Side-chain changes in a minibinder for a bacterial tetraphosphatase

Our starting design is a 64-residue minibinder that lays two helices against its target, the bacterial symmetrical bis(5'-nucleosyl)-tetraphosphatase. Nothing here has been tested at the bench: the structures and all effects on binding come from a model.

The target sequence: MATIAIGDVQGCYDQLMRLLESAGFDERRDRLWFVGDLVNRGPQSAATVRFVKGLGSRAVTVLGNHDLALLVVAEGLAKAHAGDTFGEILAAPDREELLAWLRRQKMMHAEGGYAMVHAGLLPQWSVARALGLAREVEAALSGPGYREFLRNMYGNEPGRWRDDLAGYDRLRIIVNAMSRMRLVSADGTMEFGHKLGLVNLPAGYMPWYDVPGRASGGTPVIFGHWAALGLVLRDDVVCLDTGCVWGRDLSALRLDDRRLFQCDCAEMAGKASEDSSQ

The starting binder: LKFYNITEEQYAELNKIFAKVARKVAAGRKALNETGKPVNPEDLDLYERLRQSLEDYEDRMKWG

In silico complex, binder last:
């Protein structure tokens, strides 16, 4: 039995299937961990979600910002952008099963000496603390008040963690850190405008994983989200978002021996957000 | 370096331009792997500027 962590799929189902074949994935014995962003931009969001849902307990999924965007649009709380491609899920005969499954997924996971989150952890958060904070968001998404939570989820503030945050302000900063963060200041203030890799960093900001003395520093954290950063294979963090939907690669790491597998996604270039009605 | 304050109509148009340059960049990466010919740096620059602009628009429209 192997555990294989997978980067942002974003509807690149055919590339996921090729990656799993090349990694020798055995559906009966192996487990998959998905860093989130299963949907959007790519052409096969419904097939991707159906596959992962069909694995049952052999898959662990954390939610990314595109997965959450689908849930917001599905409730009529925002309009899809012209570039969003998850409309096939909204039109599918099994949409309610897929959306219900997605709402029950995790914000963060920890097992076997690894943690996984879509984007990152604020510097004050130990892995244990962050897991508890993730459970607060998960409870809101899976509970009877989930529509009201989704109505209040969007926003960039608060940008800095305080232990006395309450209500939707508290839930929003947890979501923002775990699904959207790239850069943070030394005092733990998030920044959302930087879309590059490690070039031209705004003054006073650094990658969330580089804050000195961050409380999560004792556990390797697997994440995605940051396609412009790309592959990172460090002892303390692993980034697996290698921009498949942008025409680069889909990456997987077998956690047992840290062997990397990649699928070439060049055929996806120029297909993100393409209007299929033509 | 990215385009700021784009409209929804401009966003749709920039996506079409991005699709074309993304295919050129992908073809250039394939040629690099096969022949060692570097990817056209002007295509790479345009690709990155468009990608950032599109992502920034999407993020602002959803999150603020």
């Amino acid at each position: 039995m192997a555990t294989i962590a997978i980067g942002d799929v974003q509807g690149c189902y055919d590339q996921l299937m090729r990656l799993l074949e090349s990694a020798g994935f055995d559906e009966r014995r192996d487990r998959l961990w998905f860093v989130g962003d299963l949907v959007n931009r790519g052409p096969q969001s419904a097939a991707t979600v159906r596959f992962v849902k069909g694995l049952g307990s052999r898959a662990v999924t954390v939610l990314g910002n595109h997965d959450l965007a689908l849930l917001v649009v599905a409730e009529g709380l925002a309009k899809a952008h012209a570039g969003d491609t998850f409309g096939e899920i909204l039109a599918a005969p099994d949409r309610e099963e897929l959306l219900a499954w997605l709402r029950r997924q995790k914000m963060m996971h920890a097992e076997g000496g690894y943690a996984m989150v879509h984007a990152g952890l604020l510097p004050q958060w130990s892995v244990a603390r962050a897991l508890g904070l993730a459970r607060e968001v998960e409870a809101a998404l899976s509970g009877p008040g989930y529509r009201e939570f989704l109505r209040n989820m969007y926003g960039n503030e608060p940008g800095r963690w305080r232990d006395d945050l309450a209500g939707y302000d508290r839930l929003r900063i947890i979501v923002n850190a775990m699904s959207r963060m790239r850069l943070v200041s030394a005092d733990g203030t998030m920044e959302f405008g930087h879309k590059l890799g490690l070039v031209n960093l705004p003054a006073g900001y650094m990658p969330w994983y580089d804050v000195p003395g961050r409380a999560s520093g004792g556990t390797p954290v697997i994440f995605g989200h940051w396609a412009a950063l790309g592959l990172v294979l460090r002892d303390d963090v692993v980034c697996l978002d290698t921009g498949c939907v942008w025409g680069r690669d889909l990456s997987a790491l077998r956690l047992d021996d840290r062997r990397l597998f990649q699928c070439d996604c060049a055929e996806m270039a120029g297909k993100a957000s393409e209007d299929s009605s033509q | 370096l990215k385009f700021y304050n784009i409209t929804e109509e401009q966003y749709a148009e920039l996506n079409k331009i991005f699709a074309k340059v993304a295919r050129k960049v992908a073809a250039g990466r394939k040629a690099l792997n096969e022949t060692g010919k570097p990817v056209n740096p002007e295509d790479l620059d345009l690709y990155e500027r468009l990608r950032q602009s599109l992502e920034d628009y999407e993020d602002r429209m959803k999150w603020g």

The binder's first helix runs from target Ala82 past Trp246 toward Ala266. Its second helix also passes Trp246, pairs acidic side chains with target Arg41, Arg180 and Lys195, and ends near target Tyr154. Each round mutates the best binder so far, which we call the template, and is judged against it.

Round one is Trp63Gln, and the predicted effect is strongly negative. At the end of the second helix, the tryptophan rests against target Met153, Tyr154, Val175 and Arg180, with a backbone hydrogen bond to Gly155. With glutamine, no reliable placement of the binder emerges, which suggests that this site needs the large ring.

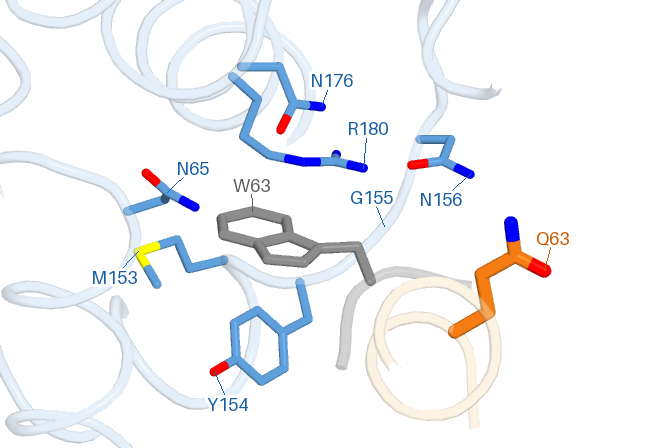
Trp63Gln overlaid on the template's pose near target Tyr154 and Arg180, with the old side chain gray, the new one orange and target residues blue. Throughout, dashed lines are the polar contacts of just the one model drawn; the discussion ignores those that don't recur across predictions.

In round two, Asn15Glu makes the modelled interaction much stronger. The asparagine, on the first helix, only grazes target Ser273. Glutamate lies against Ala272 and Ser273 and forms a salt bridge with target Arg41, a likely source of the gain. This variant becomes the template.

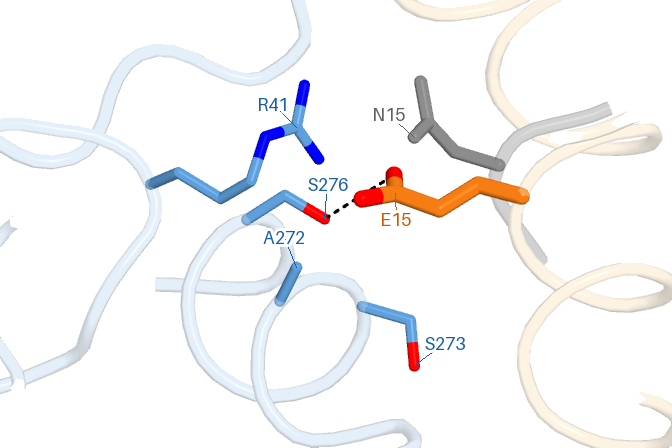
Asn15Glu with target Arg41, Ala272 and Ser273.

Round three tries Trp63Gln on the new template, and the modelled interaction gets far weaker. The ring that sat against target Met153 and Tyr154 is gone, and again the binder cannot be placed with confidence. The added salt bridge apparently cannot compensate.

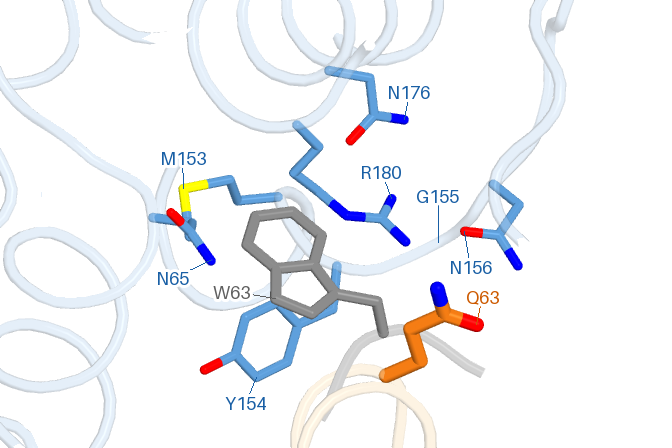
Trp63Gln overlaid on the template's pose, among target Met153, Tyr154 and Arg180.

Round four, Met61Gln, has a large negative predicted effect. Late in the second helix, methionine touches target His81 and makes a backbone hydrogen bond to it. Glutamine keeps the touch without the bond, and binder Tyr11 loses contact with target Ala82. A nonpolar side chain may seat this region better.

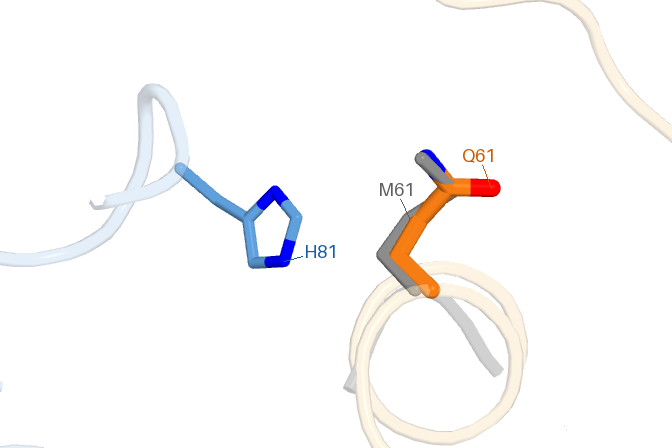
Met61Gln beside target His81.

With Tyr57Ile in round five, the modelled interaction gets weaker. This second-helix tyrosine only brushes target Ala82, and isoleucine makes no lasting contact. Binder Tyr11 leaves target Ala82 and Gly83, while binder Glu8 gains hydrogen bonds nearby, so the cost may be indirect.

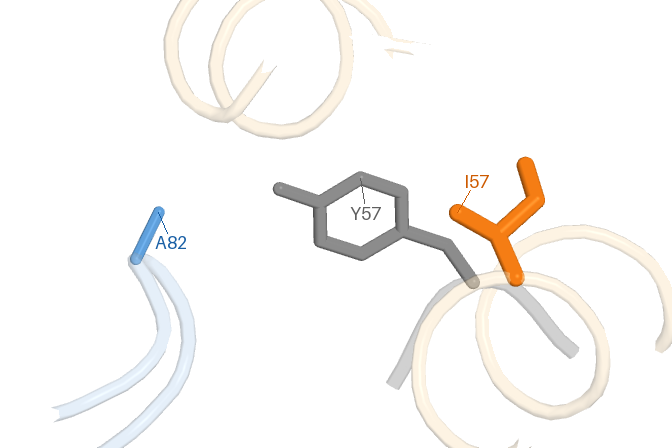
Tyr57Ile near target Ala82.

Round six combines Phe18Leu and Arg29Trp on the first helix, and the predicted effect is strongly negative. Phenylalanine lies against target Trp246, which leucine hardly reaches. Tryptophan at 29 still touches target Arg248 and removes a close pairing of positive charges, but binder Tyr47 loses its hydrogen bond to the Trp246 backbone. We cannot divide the blame between the mutations.

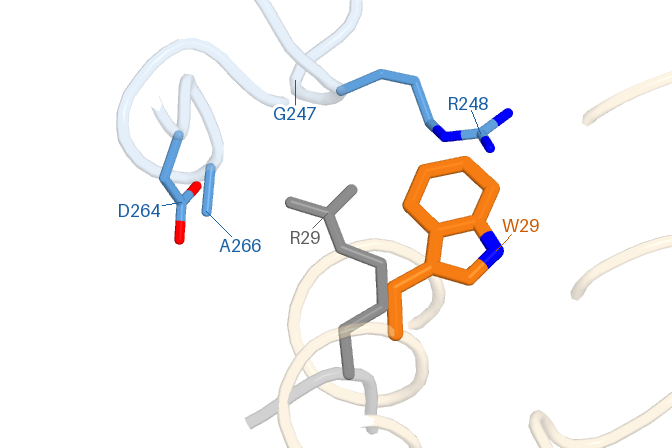
Arg29Trp with target Arg248, Asp264 and Ala266.

Round seven brings Arg51Gln, and the predicted effect is positive. This second-helix position gives up a hydrogen bond to the backbone of target Lys195 but stays against Trp246, where binder Glu55 now joins it. Shedding a positive charge near the target's lysine plausibly helps. We carry Gln51 forward.

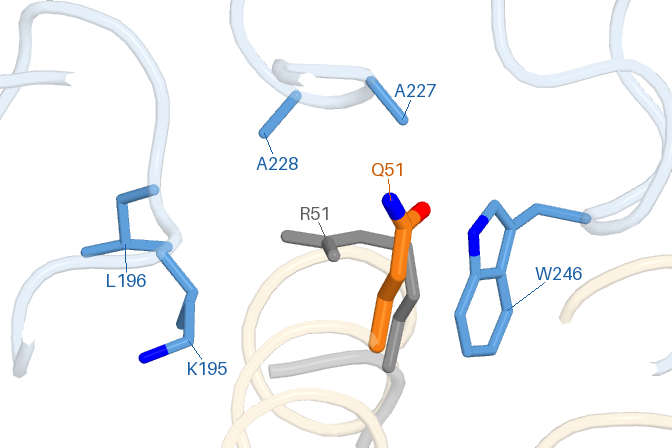
Arg51Gln among target Lys195, Leu196 and Trp246.

In round eight, Glu48Tyr and Gln52Ala together make the modelled interaction stronger. Both sit on the second helix. Where glutamate scarcely met target Leu196, tyrosine settles against Ala228 and Arg248, while the small alanine preserves contact with target Lys195 and Leu196. Binder Arg29 also gains a salt bridge to target Asp249, and both it and binder Tyr47 gain hydrogen bonds to Arg248. Either mutation could be responsible, and both enter the template.

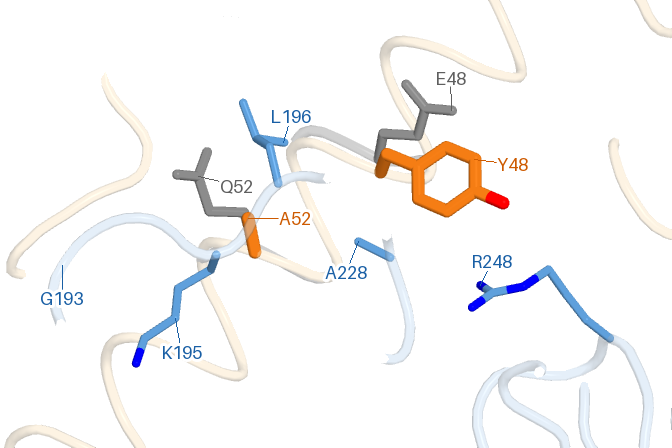
Glu48Tyr and Gln52Ala with target Lys195, Leu196, Ala228 and Arg248.

Round nine is Glu55Arg, and the modelled interaction becomes much weaker. From the second helix, the glutamate forms a salt bridge with target Arg182 and leans on Lys195 and Trp246. The arginine variant has no dependable pose, probably because it brings positive charge into an already positive patch.

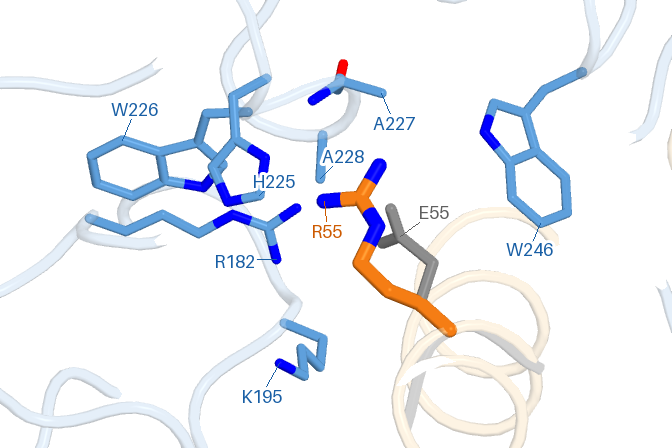
Glu55Arg overlaid on the template's pose, near target Arg182, Lys195 and Trp246.

For Tyr11Arg with Ala22Ile, in round ten, the predicted effect is sharply negative. On the first helix, tyrosine hydrogen-bonds to target Arg41 and covers Ala82 and Gly83, whereas arginine merely skims Ala82. Isoleucine keeps alanine's contact with target Ala269, but binder Ala26 comes away from target Ala266. The lost ring, the new charge and the extra bulk could each contribute.

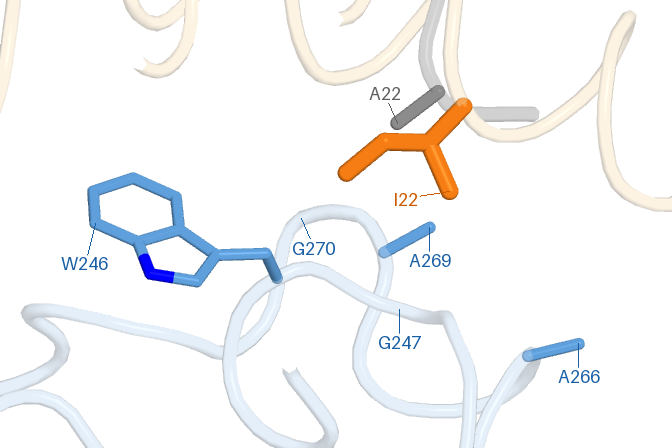
Ala22Ile with target Ala266, Ala269 and Gly270.

Round eleven, Tyr48Phe, leaves the modelled interaction essentially unchanged. Phenylalanine meets target Ala228 and Arg248 just as tyrosine does, so the hydroxyl seems dispensable. The template keeps tyrosine.

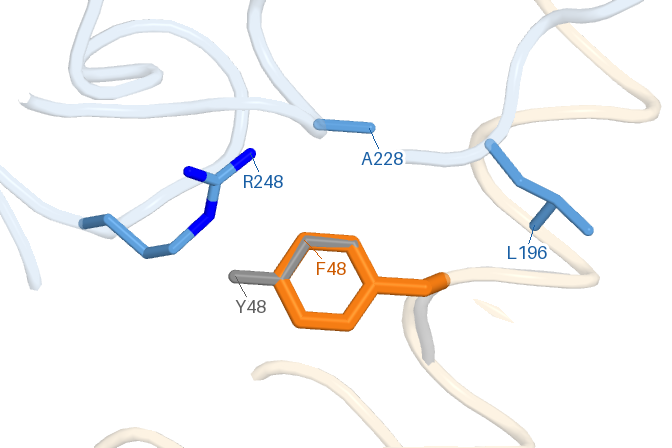
Tyr48Phe beside target Ala228 and Arg248.

Round twelve pairs Glu8Trp with Arg29Ile, and the modelled interaction is far weaker. Early in the first helix, glutamate rests on target Ala82, which tryptophan only grazes. Isoleucine loses the arginine's salt bridge to target Asp249 and its hydrogen bond to the Arg248 backbone. That looks costly, though neither mutation is tested alone.

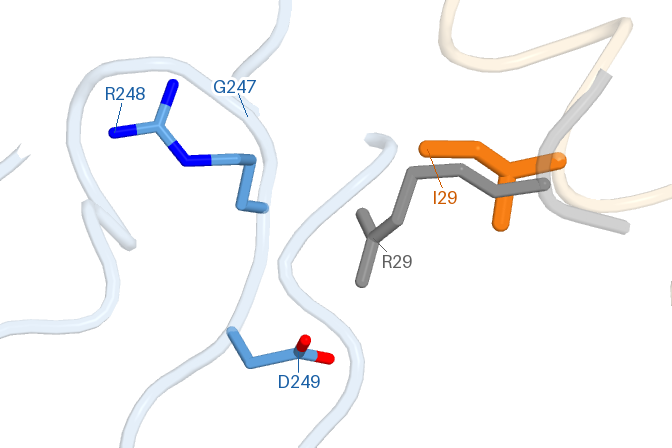
Arg29Ile near target Arg248 and Asp249.

In round thirteen, Arg29Thr and Tyr48Pro have a strongly negative predicted effect. Threonine holds neither target Arg248 nor Asp249, and proline gives up the ring's packing against Ala228 and Arg248. Lacking a backbone amide hydrogen, proline may also disturb the second helix. Farther off, binder Phe18 parts from target Trp246.

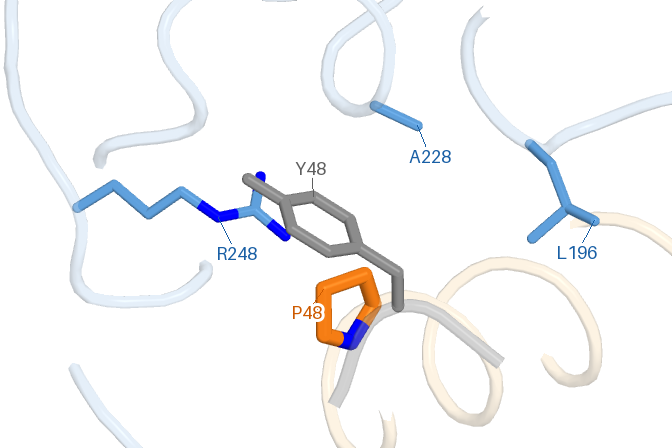
Tyr48Pro with target Leu196, Ala228 and Arg248.

Round fourteen joins Glu15Asp with Glu55Ile, and the predicted effect is about neutral. Aspartate keeps the salt bridge to target Arg41. Isoleucine loses the one to target Arg182 but still lies against Lys195 and Trp246. Packing may therefore suffice at 55, unless the two mutations offset each other. Neither is kept.

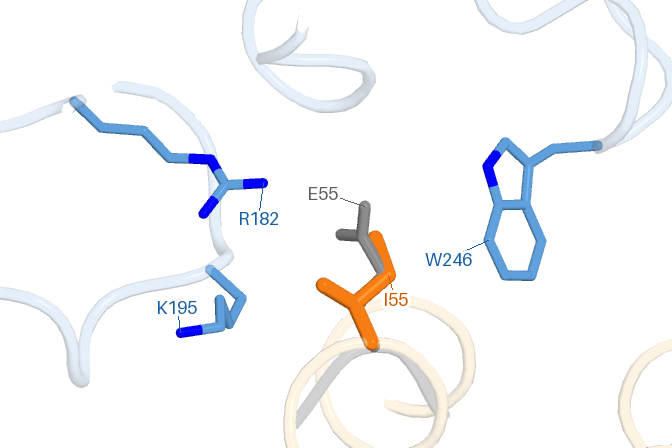
Glu55Ile among target Arg182, Lys195 and Trp246.

The best design overall is the template from round eight, carrying Asn15Glu, Glu48Tyr, Arg51Gln and Gln52Ala. Its modelled interaction is much stronger than that of the start, and its interface is predicted with confidence.

Its sequence: LKFYNITEEQYAELEKIFAKVARKVAAGRKALNETGKPVNPEDLDLYYRLQASLEDYEDRMKWG

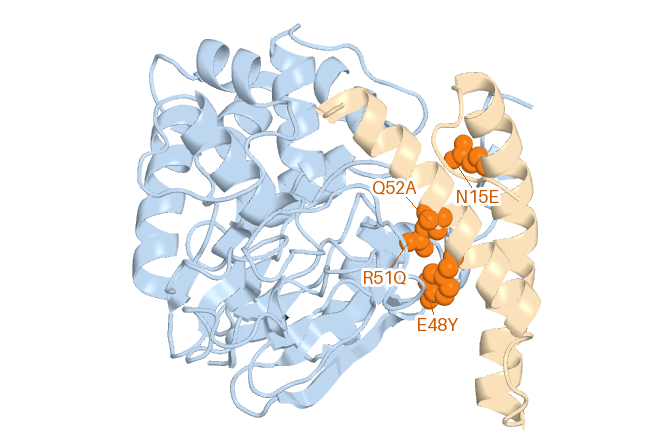
The whole final complex, with the target pale blue, the binder pale orange and the side chains that differ from the start as orange spheres.

So what does this target want? On the binder's second helix, the predictions favor tryptophan at 63 against target Tyr154 and Arg180, methionine at 61 beside target His81, and tyrosine over isoleucine at 57. They also favor charges that suit a positive surface: an acid at binder position 15 for target Arg41, neutral glutamine over arginine at 51, and glutamate, or perhaps a nonpolar side chain, at 55.

The evidence from paired mutations is less certain. It points to aromatic rings at binder positions 11, 18 and 48, facing target Ala82, Trp246 and Arg248 respectively, and to arginine at 29 reaching target Asp249, with alanine sufficient at 52. The predictions argue against arginine at 55, against glutamine at 61 or 63 and, more tentatively, against proline within the second helix.